Designing an antibody against ribosomal protein bS20

The target is bS20, a protein of the small ribosomal subunit, here from Gammaproteobacteria. Its site is a helical surface that mixes hydrophobic, polar and charged side chains.

Target sequence: MANTKQAKKRVRQAEKSRQHNASYRSMMRTYIKRVVTAIEAGKATEADTAYQVALPIIDRMATRGFIHKNKAARHKSRLLARIRKLSPAESEASAA

The starting antibody Fv: VH: EVKLVESEGGLVQPGSSMKFSCTASGFTVSNYAMAWVRQVPGKGLEWVANINLRYNVTDYLDSLKSRFIISRDNAKNILYLQMSSLKSEDTATYYCARKYGLIVMEYWGQGTTLTVSS VL: DIVMTQSQKFMSTSVGDRVSVTCKASQNVDWGVAWYQQKPGQSPKALIYSALLQMSGVPDRFTGSGSGTDFTLTINNVQSEDLAYFCQQYENNKMTFGGGTKLEIK

In silico complex, binder last:
């Protein structure tokens, strides 16, 4: 009897947590997609702008524990590398 | 410690020009997007201009675009706002700000007051 | 331009209360909203970015919610100070602020 009541409480808490986390993941996915879309369109300046918007979001998601730090670092690194390949001259100017 | 210190404000006549400087310490200005924001007494906040860290792209409030210029001196670590053809509606407290990425204004100066009065 | 509307200019409340400050965008801004607190005589302080995320060092009693056009800053356990709260959109490069909401603490 006690196990059933505690199990029901755990289900409610897990569902609330799942819905909360899904909202944050949806947000992060949306901003990463903006970067990828600009990369695939070959728009180096637009991709960099979108990346700078996404960075604070990715960083906070890692700090709050919604994603692992290593995954956040890989996202940032892989996106930046793709942006730099689009326009080496623009990338070098940005890095300067 | 991140600090932003705006130059002294003043009282000027309509039609005058003025230049605010914002001295940054604790970080390198060229590594961040920076902004100017103003606040009119009794009214809310109004964004004035941005300068982005990459490509030095600048953006302005449309009504200010022809009269205000944001720039920076990376060697001196200073952000500037050059204001010309000043009008009474430009009377406000002006804040220098460092942005977090290209979004929220994370660090703000103490503010400096411009009064444009005939 | 995207207009940010804070329909409540003043809100009466008491220490310890839970208060919701609302902000409406004139068009979709996804999660591109920040919230600021300003104390009298001080510079604004960023509380929330991307509609949902607390700035570093901001107490958990400040939470943000919403997306698209309707946004809320929820303040739990209101403190004993007259404070103003501003929303701001940054979905495009022409950022705009709401007119502000001042809490009147009884």
């Amino acid at each position: 009897m006690a196990n059933t009541k505690q199990a029901k409480k755990r289900v409610r808490q897990a569902e609330k947590s799942r819905q909360h986390n899904a909202s944050y993941r949806s947000m992060m996915r949306t901003y990463i997609k903006r970067v990828v879309t600009a990369i695939e369109a070959g728009k180096a300046t637009e991709a960099d702008t979108a990346y700078q918007v996404a960075l604070p979001i990715i960083d906070r998601m890692a700090t709050r524990g919604f994603i692992h730090k290593n995954k956040a670092a890989r996202h940032k690194s892989r996106l930046l590398a793709r942006i730099r390949k689009l326009s080496p001259a623009e990338s070098e100017a940005s890095a300067a | 410690e991140v600090k932003l210190v705006e130059s002294e404000g003043g009282l000027v006549q309509p039609g005058s020009s003025m230049k605010f400087s914002c001295t940054a310490s604790g970080f390198t200005v060229s590594n961040y997007a920076m902004a100017w924001v103003r606040q009119v007494p009794g009214k809310g906040l109004e964004w004035v201009a941005n300068i982005n860290l990459r490509y030095n792209v600048t953006d302005y409030l449309d009504s200010l675009k022809s009269r205000f210029i944001i720039s920076r001196d990376n060697a001196k670590n200073i952000l500037y706002l050059q204001m010309s053809s000043l009008k009474s509606e430009d009377t406000a407290t002006y804040y220098c700000a460092r942005k977090y990425g290209l979004i929220v204004m994370e660090y703000w100066g103490q503010g400096t007051t411009l009064t444009v009065s005939s | 331009d995207i207009v940010m509307t804070q329909s409540q200019k003043f809100m009466s409340t008491s220490v310890g209360d839970r208060v919701s400050v609302t902000c409406k965008a004139s068009q979709n801004v996804d999660w591109g909203v920040a919230w600021y607190q300003q104390k009298p005589g001080q510079s604004p302080k960023a509380l929330i970015y991307s509609a949902l995320l607390q700035m570093s060092g901001v107490p958990d009693r400040f939470t943000g919610s919403g997306s698209g056009t309707d946004f809320t800053l929820t303040i739990n356990n209101v403190q004993s100070e007259d404070l103003a709260y501003f929303c701001q959109q940054y979905e495009n490069n022409k950022m705009t602020f709401g007119g502000g909401t001042k809490l009147e603490i009884k």

All structures and outcomes here are model predictions, and none comes from an experiment. Numbering runs sequentially along each chain. Binder residues are marked VH or VL, and unmarked residues belong to the target. Each mutant is built on and compared with the parent, the best design so far.

1. Problem: VL Tyr49, in the framework, lies against the target's Pro56 and Arg60 and hydrogen-bonds to the Pro56 backbone, while VL Ser56 has no steady contact. What does VL Tyr49His/Ser56Asn do? Solution: The calculation has no real preference, so the parent stays. Histidine keeps the Pro56 contact but not the hydrogen bond, and asparagine grazes Arg60. That bond appears dispensable.

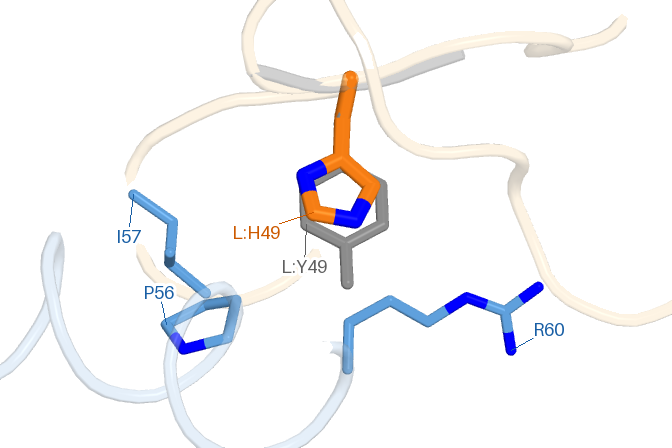
VL Tyr49His near Pro56, Ile57 and Arg60, with the old side chain gray, the new one orange and target residues blue. The close-ups each come from a single predicted structure, whose polar contacts are dashed; the description keeps to bonds found in a majority of the models.

2. Problem: VL Gly32, in CDR-L1, makes a backbone hydrogen bond to the target's Tyr31, and VL Ser56 is still free of steady contacts. How does VL Gly32Arg/Ser56Arg fare? Solution: It is strongly disfavored, and the model cannot place the antibody with confidence. Arginine may be too bulky for the glycine's place, and either new charge could be repelled by the target's Arg34 or Arg60.

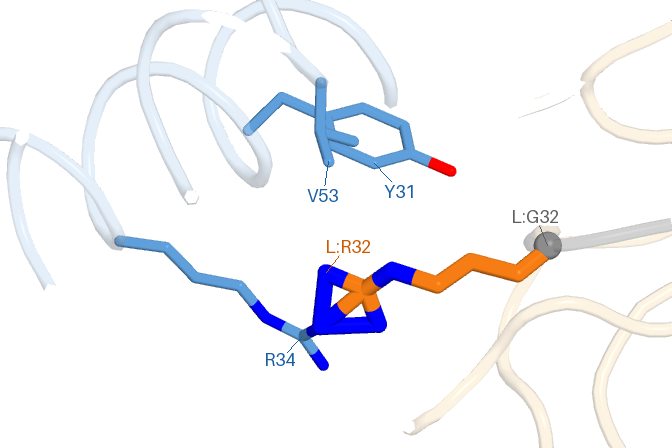
VL Gly32Arg with the target's Tyr31, Arg34 and Val53.

3. Problem: VH Gly101, in CDR-H3, only brushes Gln52 and Pro56. What follows from VH Gly101Ser? Solution: The calculation favors it, and it becomes the parent. Serine hydrogen-bonds to the Gln52 backbone and rests on Pro56. VH Arg54 also shifts its packing from Asp48 to Gln52, and VH Tyr55 gains a hydrogen bond to Asp48. A side chain here probably fills space that glycine leaves empty.

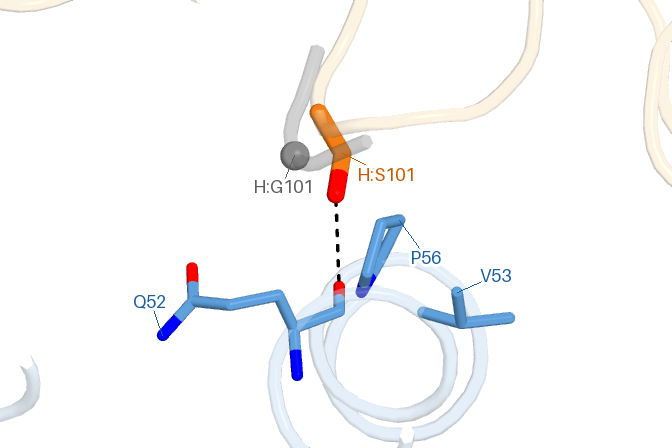
VH Gly101Ser with Gln52, Val53 and Pro56.

4. Problem: VH Leu53, in CDR-H2, has no lasting contact, whereas VL Leu53, in CDR-L2, touches Tyr24, Met27, Arg60 and Met61. What about VH Leu53Pro/VL Leu53Phe? Solution: This mutant is favored, and both substitutions are carried forward. Phenylalanine keeps Tyr24, Met27 and Arg60 and trades Met61 for Arg64, while proline stays off the target. VH Arg54 packs on Asp48 again, VH Tyr55 loses its hydrogen bond there, and VL Leu52 leaves Met27. The flat ring may suit these aromatic and long side chains, or proline may steady its loop; the credit cannot be divided.

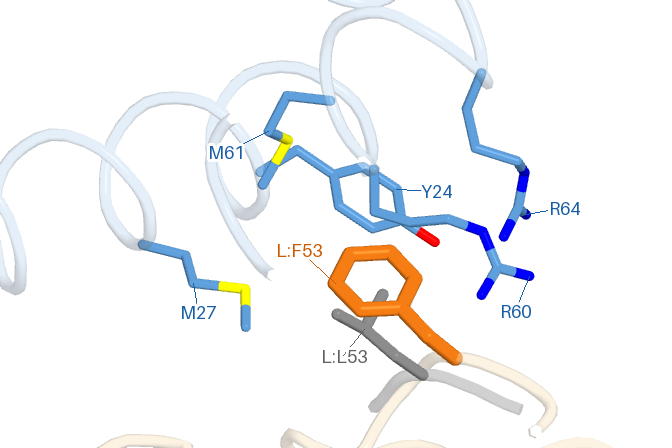
VL Leu53Phe among Tyr24, Met27, Arg60, Met61 and Arg64.

5. Problem: VH Val57, in CDR-H2, skims Thr45, and VL Tyr49 now hydrogen-bonds to Arg60. What is the effect of VH Val57Leu/VL Tyr49Gly? Solution: The pair is heavily disfavored and yields no reliable complex. Removing the whole tyrosine side chain may leave a gap and loosen the start of CDR-L2, though the leucine is not tested separately.

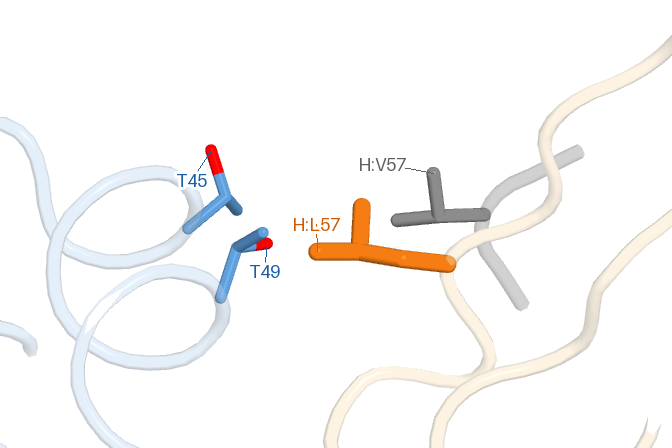
VH Val57Leu near Thr45 and Thr49.

6. Problem: VH Ala33, in CDR-H1, makes no steady contact. How is VH Ala33Tyr judged? Solution: The calculation disfavors it. Tyrosine reaches Gln52, while VH Arg54 stops packing on Asp48. The ring may crowd its neighbors, so an added contact need not be a gain.

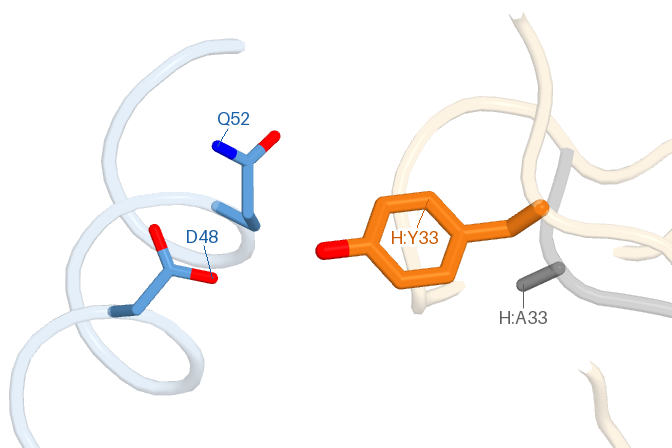
VH Ala33Tyr with Asp48 and Gln52.

7. Problem: VL Trp31 covers the target's Met27, Thr30 and Tyr31, with a backbone hydrogen bond to the last. VL Tyr90, in CDR-L3, has no regular partner. What comes of VL Trp31Tyr/Tyr90Phe? Solution: It comes out about level, and the parent is kept. The smaller ring at VL 31 loses only Thr30. VL Phe90 meets Val53, and VL Asp30 settles against the target's Tyr31. Small gains may offset a small loss.

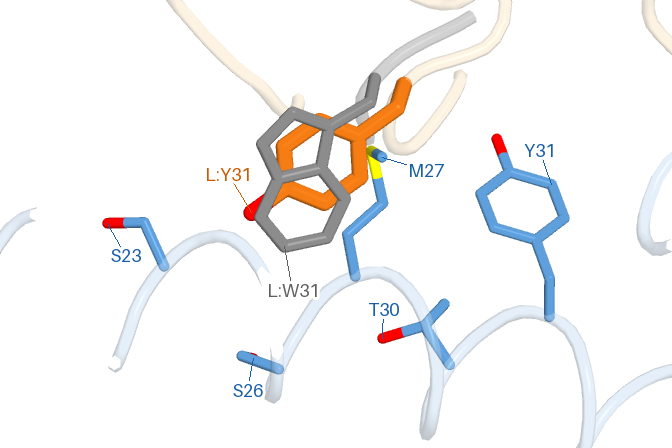
VL Trp31Tyr beside the target's Met27, Thr30 and Tyr31.

8. Problem: VH Asn52 lightly touches Thr49, and VL Gln54 hydrogen-bonds to Arg60, including through the backbone. Where does VH Asn52Gln/VL Gln54Met stand? Solution: It is neither favored nor disfavored, and is not adopted. The longer VH glutamine hydrogen-bonds to Thr49, while methionine hardly meets Arg60. Polar contact gained in one place may balance that lost in another.

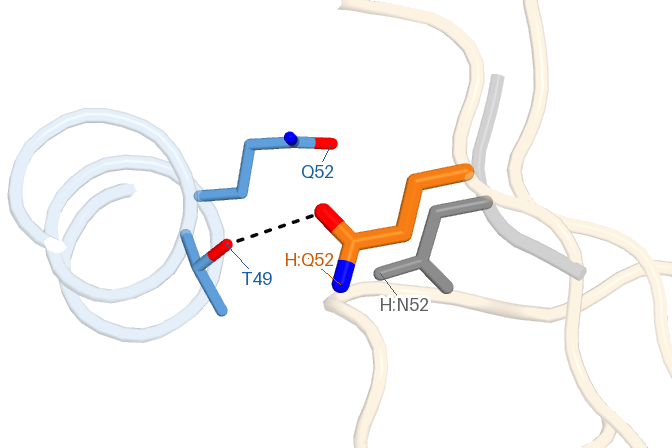
VH Asn52Gln with Thr49 and Gln52.

9. Problem: VH Val57 sits at the edge of Thr45, and VH Ile103, in CDR-H3, leans on Val53. What does VH Val57Tyr/Ile103Val change? Solution: The calculation sees little difference, leaving the parent in place. Tyrosine packs on Thr45, and valine preserves the hydrophobic contact with Val53. Since VH 57 accepts a large ring here, suspicion in mutant 5 shifts toward VL Tyr49Gly.

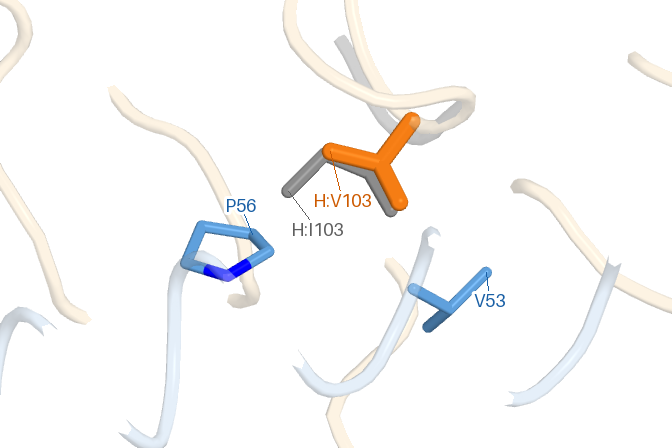
VH Ile103Val with Val53 and Pro56.

10. Problem: VH Tyr55 spreads across Thr45, Asp48, Glu90 and Ala93, and VL Gly32 has its backbone bond to the target's Tyr31. How does VH Tyr55Asn/VL Gly32Arg compare? Solution: It is sharply disfavored, with no trustworthy binding arrangement. Asparagine is unlikely to cover the tyrosine's patch, but VL Gly32Arg, shared with mutant 2, could account for the result alone.

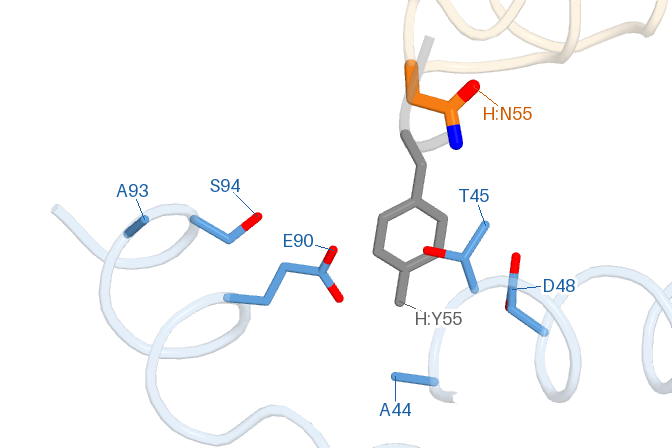
VH Tyr55Asn near Thr45, Asp48, Glu90 and Ala93.

11. Problem: VL Phe53 nestles among Tyr24, Met27, Arg60 and Arg64. What happens with VL Phe53Arg? Solution: This single substitution is strongly disfavored, and the predicted placement becomes uncertain. It probably gives up hydrophobic packing while setting a positive charge beside the target's arginines. Leucine and phenylalanine, both nonpolar, avoid those costs.

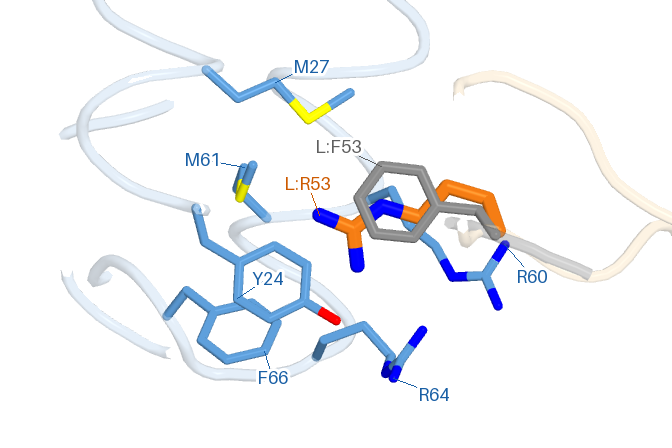
VL Phe53Arg laid onto the parent's pose, with Tyr24, Met27, Arg60 and Arg64.

12. Problem: VL Ser50, in CDR-L2, makes glancing contact with Met27 and Ile57. What results from VL Ser50Asp? Solution: The calculation disfavors the mutant. Aspartate presses against both residues, and VH Arg54 loses its packing on Asp48. A carboxylate beside hydrophobic side chains likely sheds water without finding a charged partner.

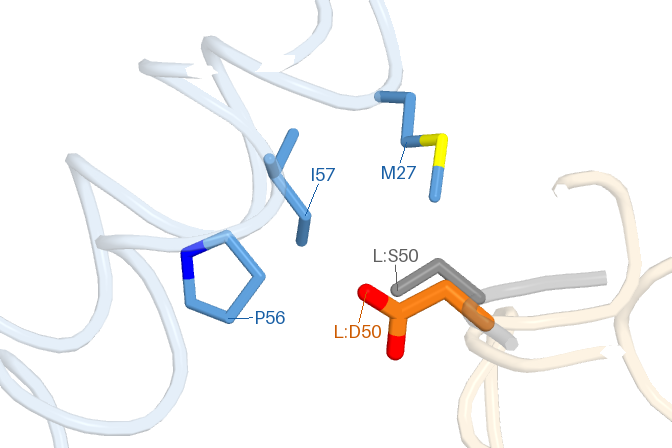
VL Ser50Asp with Met27, Pro56 and Ile57.

13. Problem: VH Ser101 bonds to the Gln52 backbone and touches Pro56. How does VH Ser101Trp do? Solution: The two are roughly tied, so serine stays. Tryptophan lacks the hydrogen bond but lies along Gln52, Leu55 and Pro56, and VH Tyr55 picks up Ala44. Broader packing apparently can replace the polar contact.

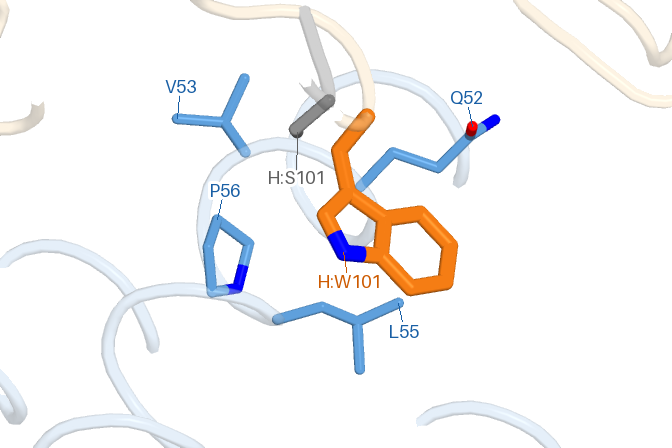
VH Ser101Trp with Gln52, Leu55 and Pro56.

14. Problem: VH Arg54 packs on Asp48 and Gln52 and forms a salt bridge with Asp48, while VL Glu91, in CDR-L3, forms one with Arg34. What does VH Arg54Ile/VL Glu91Ala bring? Solution: The parent is favored over it. Isoleucine retains the packing without the charge, and alanine has no steady contact. The lost charge pairing is the likely cost, although neither bridge is tested alone.

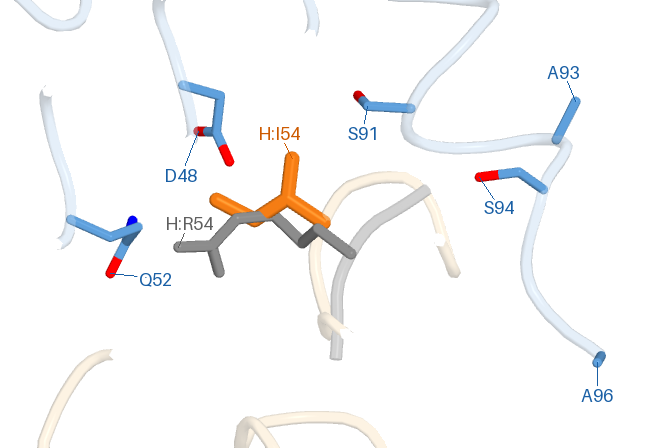
VH Arg54Ile near Asp48, Gln52 and Ala93.

15. Problem: VH Leu102, in CDR-H3, touches Thr49, Gln52 and Val53, and VL Tyr49 bonds to Arg60. What is the verdict on VH Leu102Val/VL Tyr49Met? Solution: The calculation is largely indifferent, and the parent remains. Valine reaches only Gln52, while methionine lies against Pro56 and Arg60. As with histidine, a sizeable uncharged side chain seems enough at VL 49.

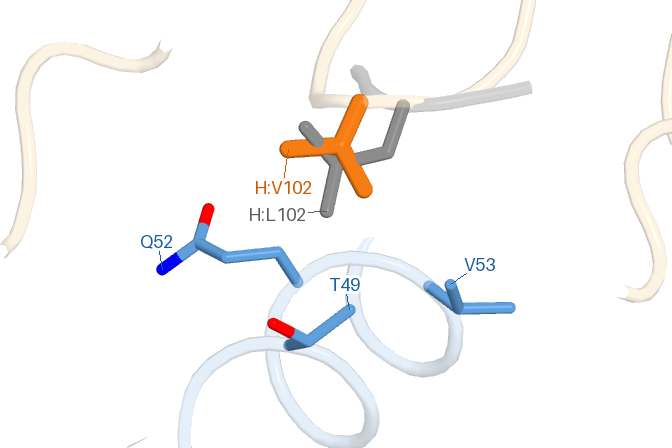
VH Leu102Val with Thr49, Gln52 and Val53.

16. Problem: VL Gly32 and VL Tyr49 hydrogen-bond to the target's Tyr31 and Arg60, respectively. How does VL Gly32Arg/Tyr49Asp turn out? Solution: It is heavily disfavored, and no convincing complex emerges. Aspartate might pair with Arg60, but any such benefit is not enough. Every mutant containing VL Gly32Arg fares this badly, which implicates it, though it never appears alone.

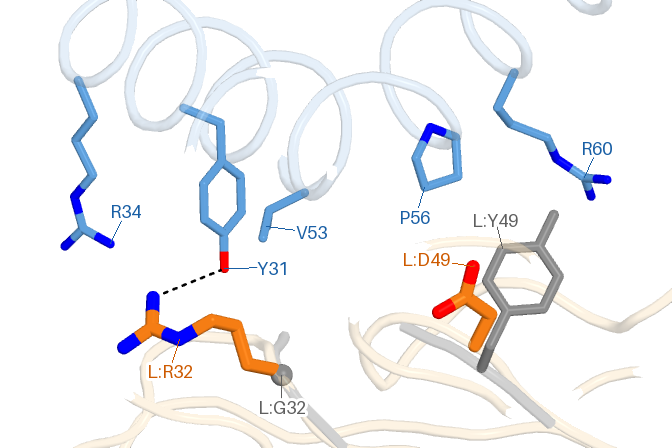
VL Gly32Arg/Tyr49Asp with the target's Tyr31, Arg34, Pro56 and Arg60.

The best design overall is mutant 4, which carries VH Leu53Pro/Gly101Ser and VL Leu53Phe. The calculation strongly favors it over the start, although its predicted interface is only moderately confident.

Final sequence: VH: EVKLVESEGGLVQPGSSMKFSCTASGFTVSNYAMAWVRQVPGKGLEWVANINPRYNVTDYLDSLKSRFIISRDNAKNILYLQMSSLKSEDTATYYCARKYSLIVMEYWGQGTTLTVSS VL: DIVMTQSQKFMSTSVGDRVSVTCKASQNVDWGVAWYQQKPGQSPKALIYSALFQMSGVPDRFTGSGSGTDFTLTINNVQSEDLAYFCQQYENNKMTFGGGTKLEIK

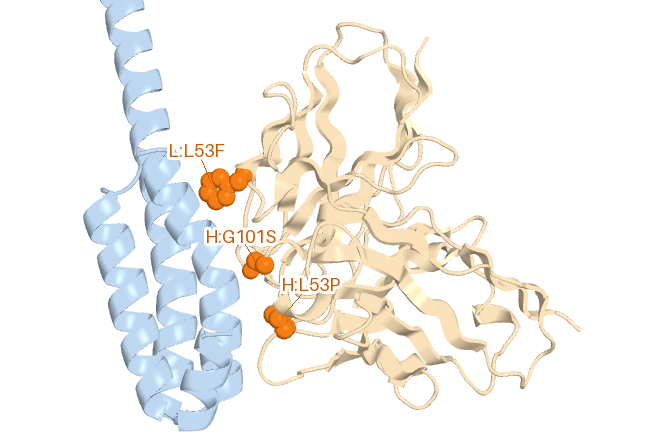
The final complex, with the target pale blue, the binder pale orange and side chains that differ from the start as orange spheres.

What does this target want? On the light chain, the predictions favor a nonpolar side chain at VL 53, phenylalanine in the best design, against Tyr24, Met27, Arg60 and Arg64. They also support an aromatic at VL 31 over the target's Met27 and Tyr31, glycine at VL 32, and a substantial uncharged residue at VL 49.

On the heavy chain, they favor serine or tryptophan over glycine at VH 101, beside Gln52 and Pro56, and accept aliphatic side chains of differing size at VH 102 and 103. The best design keeps VH Tyr55 over Thr45 and Asp48, along with salt bridges from VH Arg54 to Asp48 and from VL Asp30 and VL Glu91 to Arg34.

The predictions argue against arginine at VL 53 and probably VL 32, aspartate at VL 50, tyrosine at VH 33, and removing the charges at VH 54 and VL 91 together. Glycine at VL 49 is also suspect.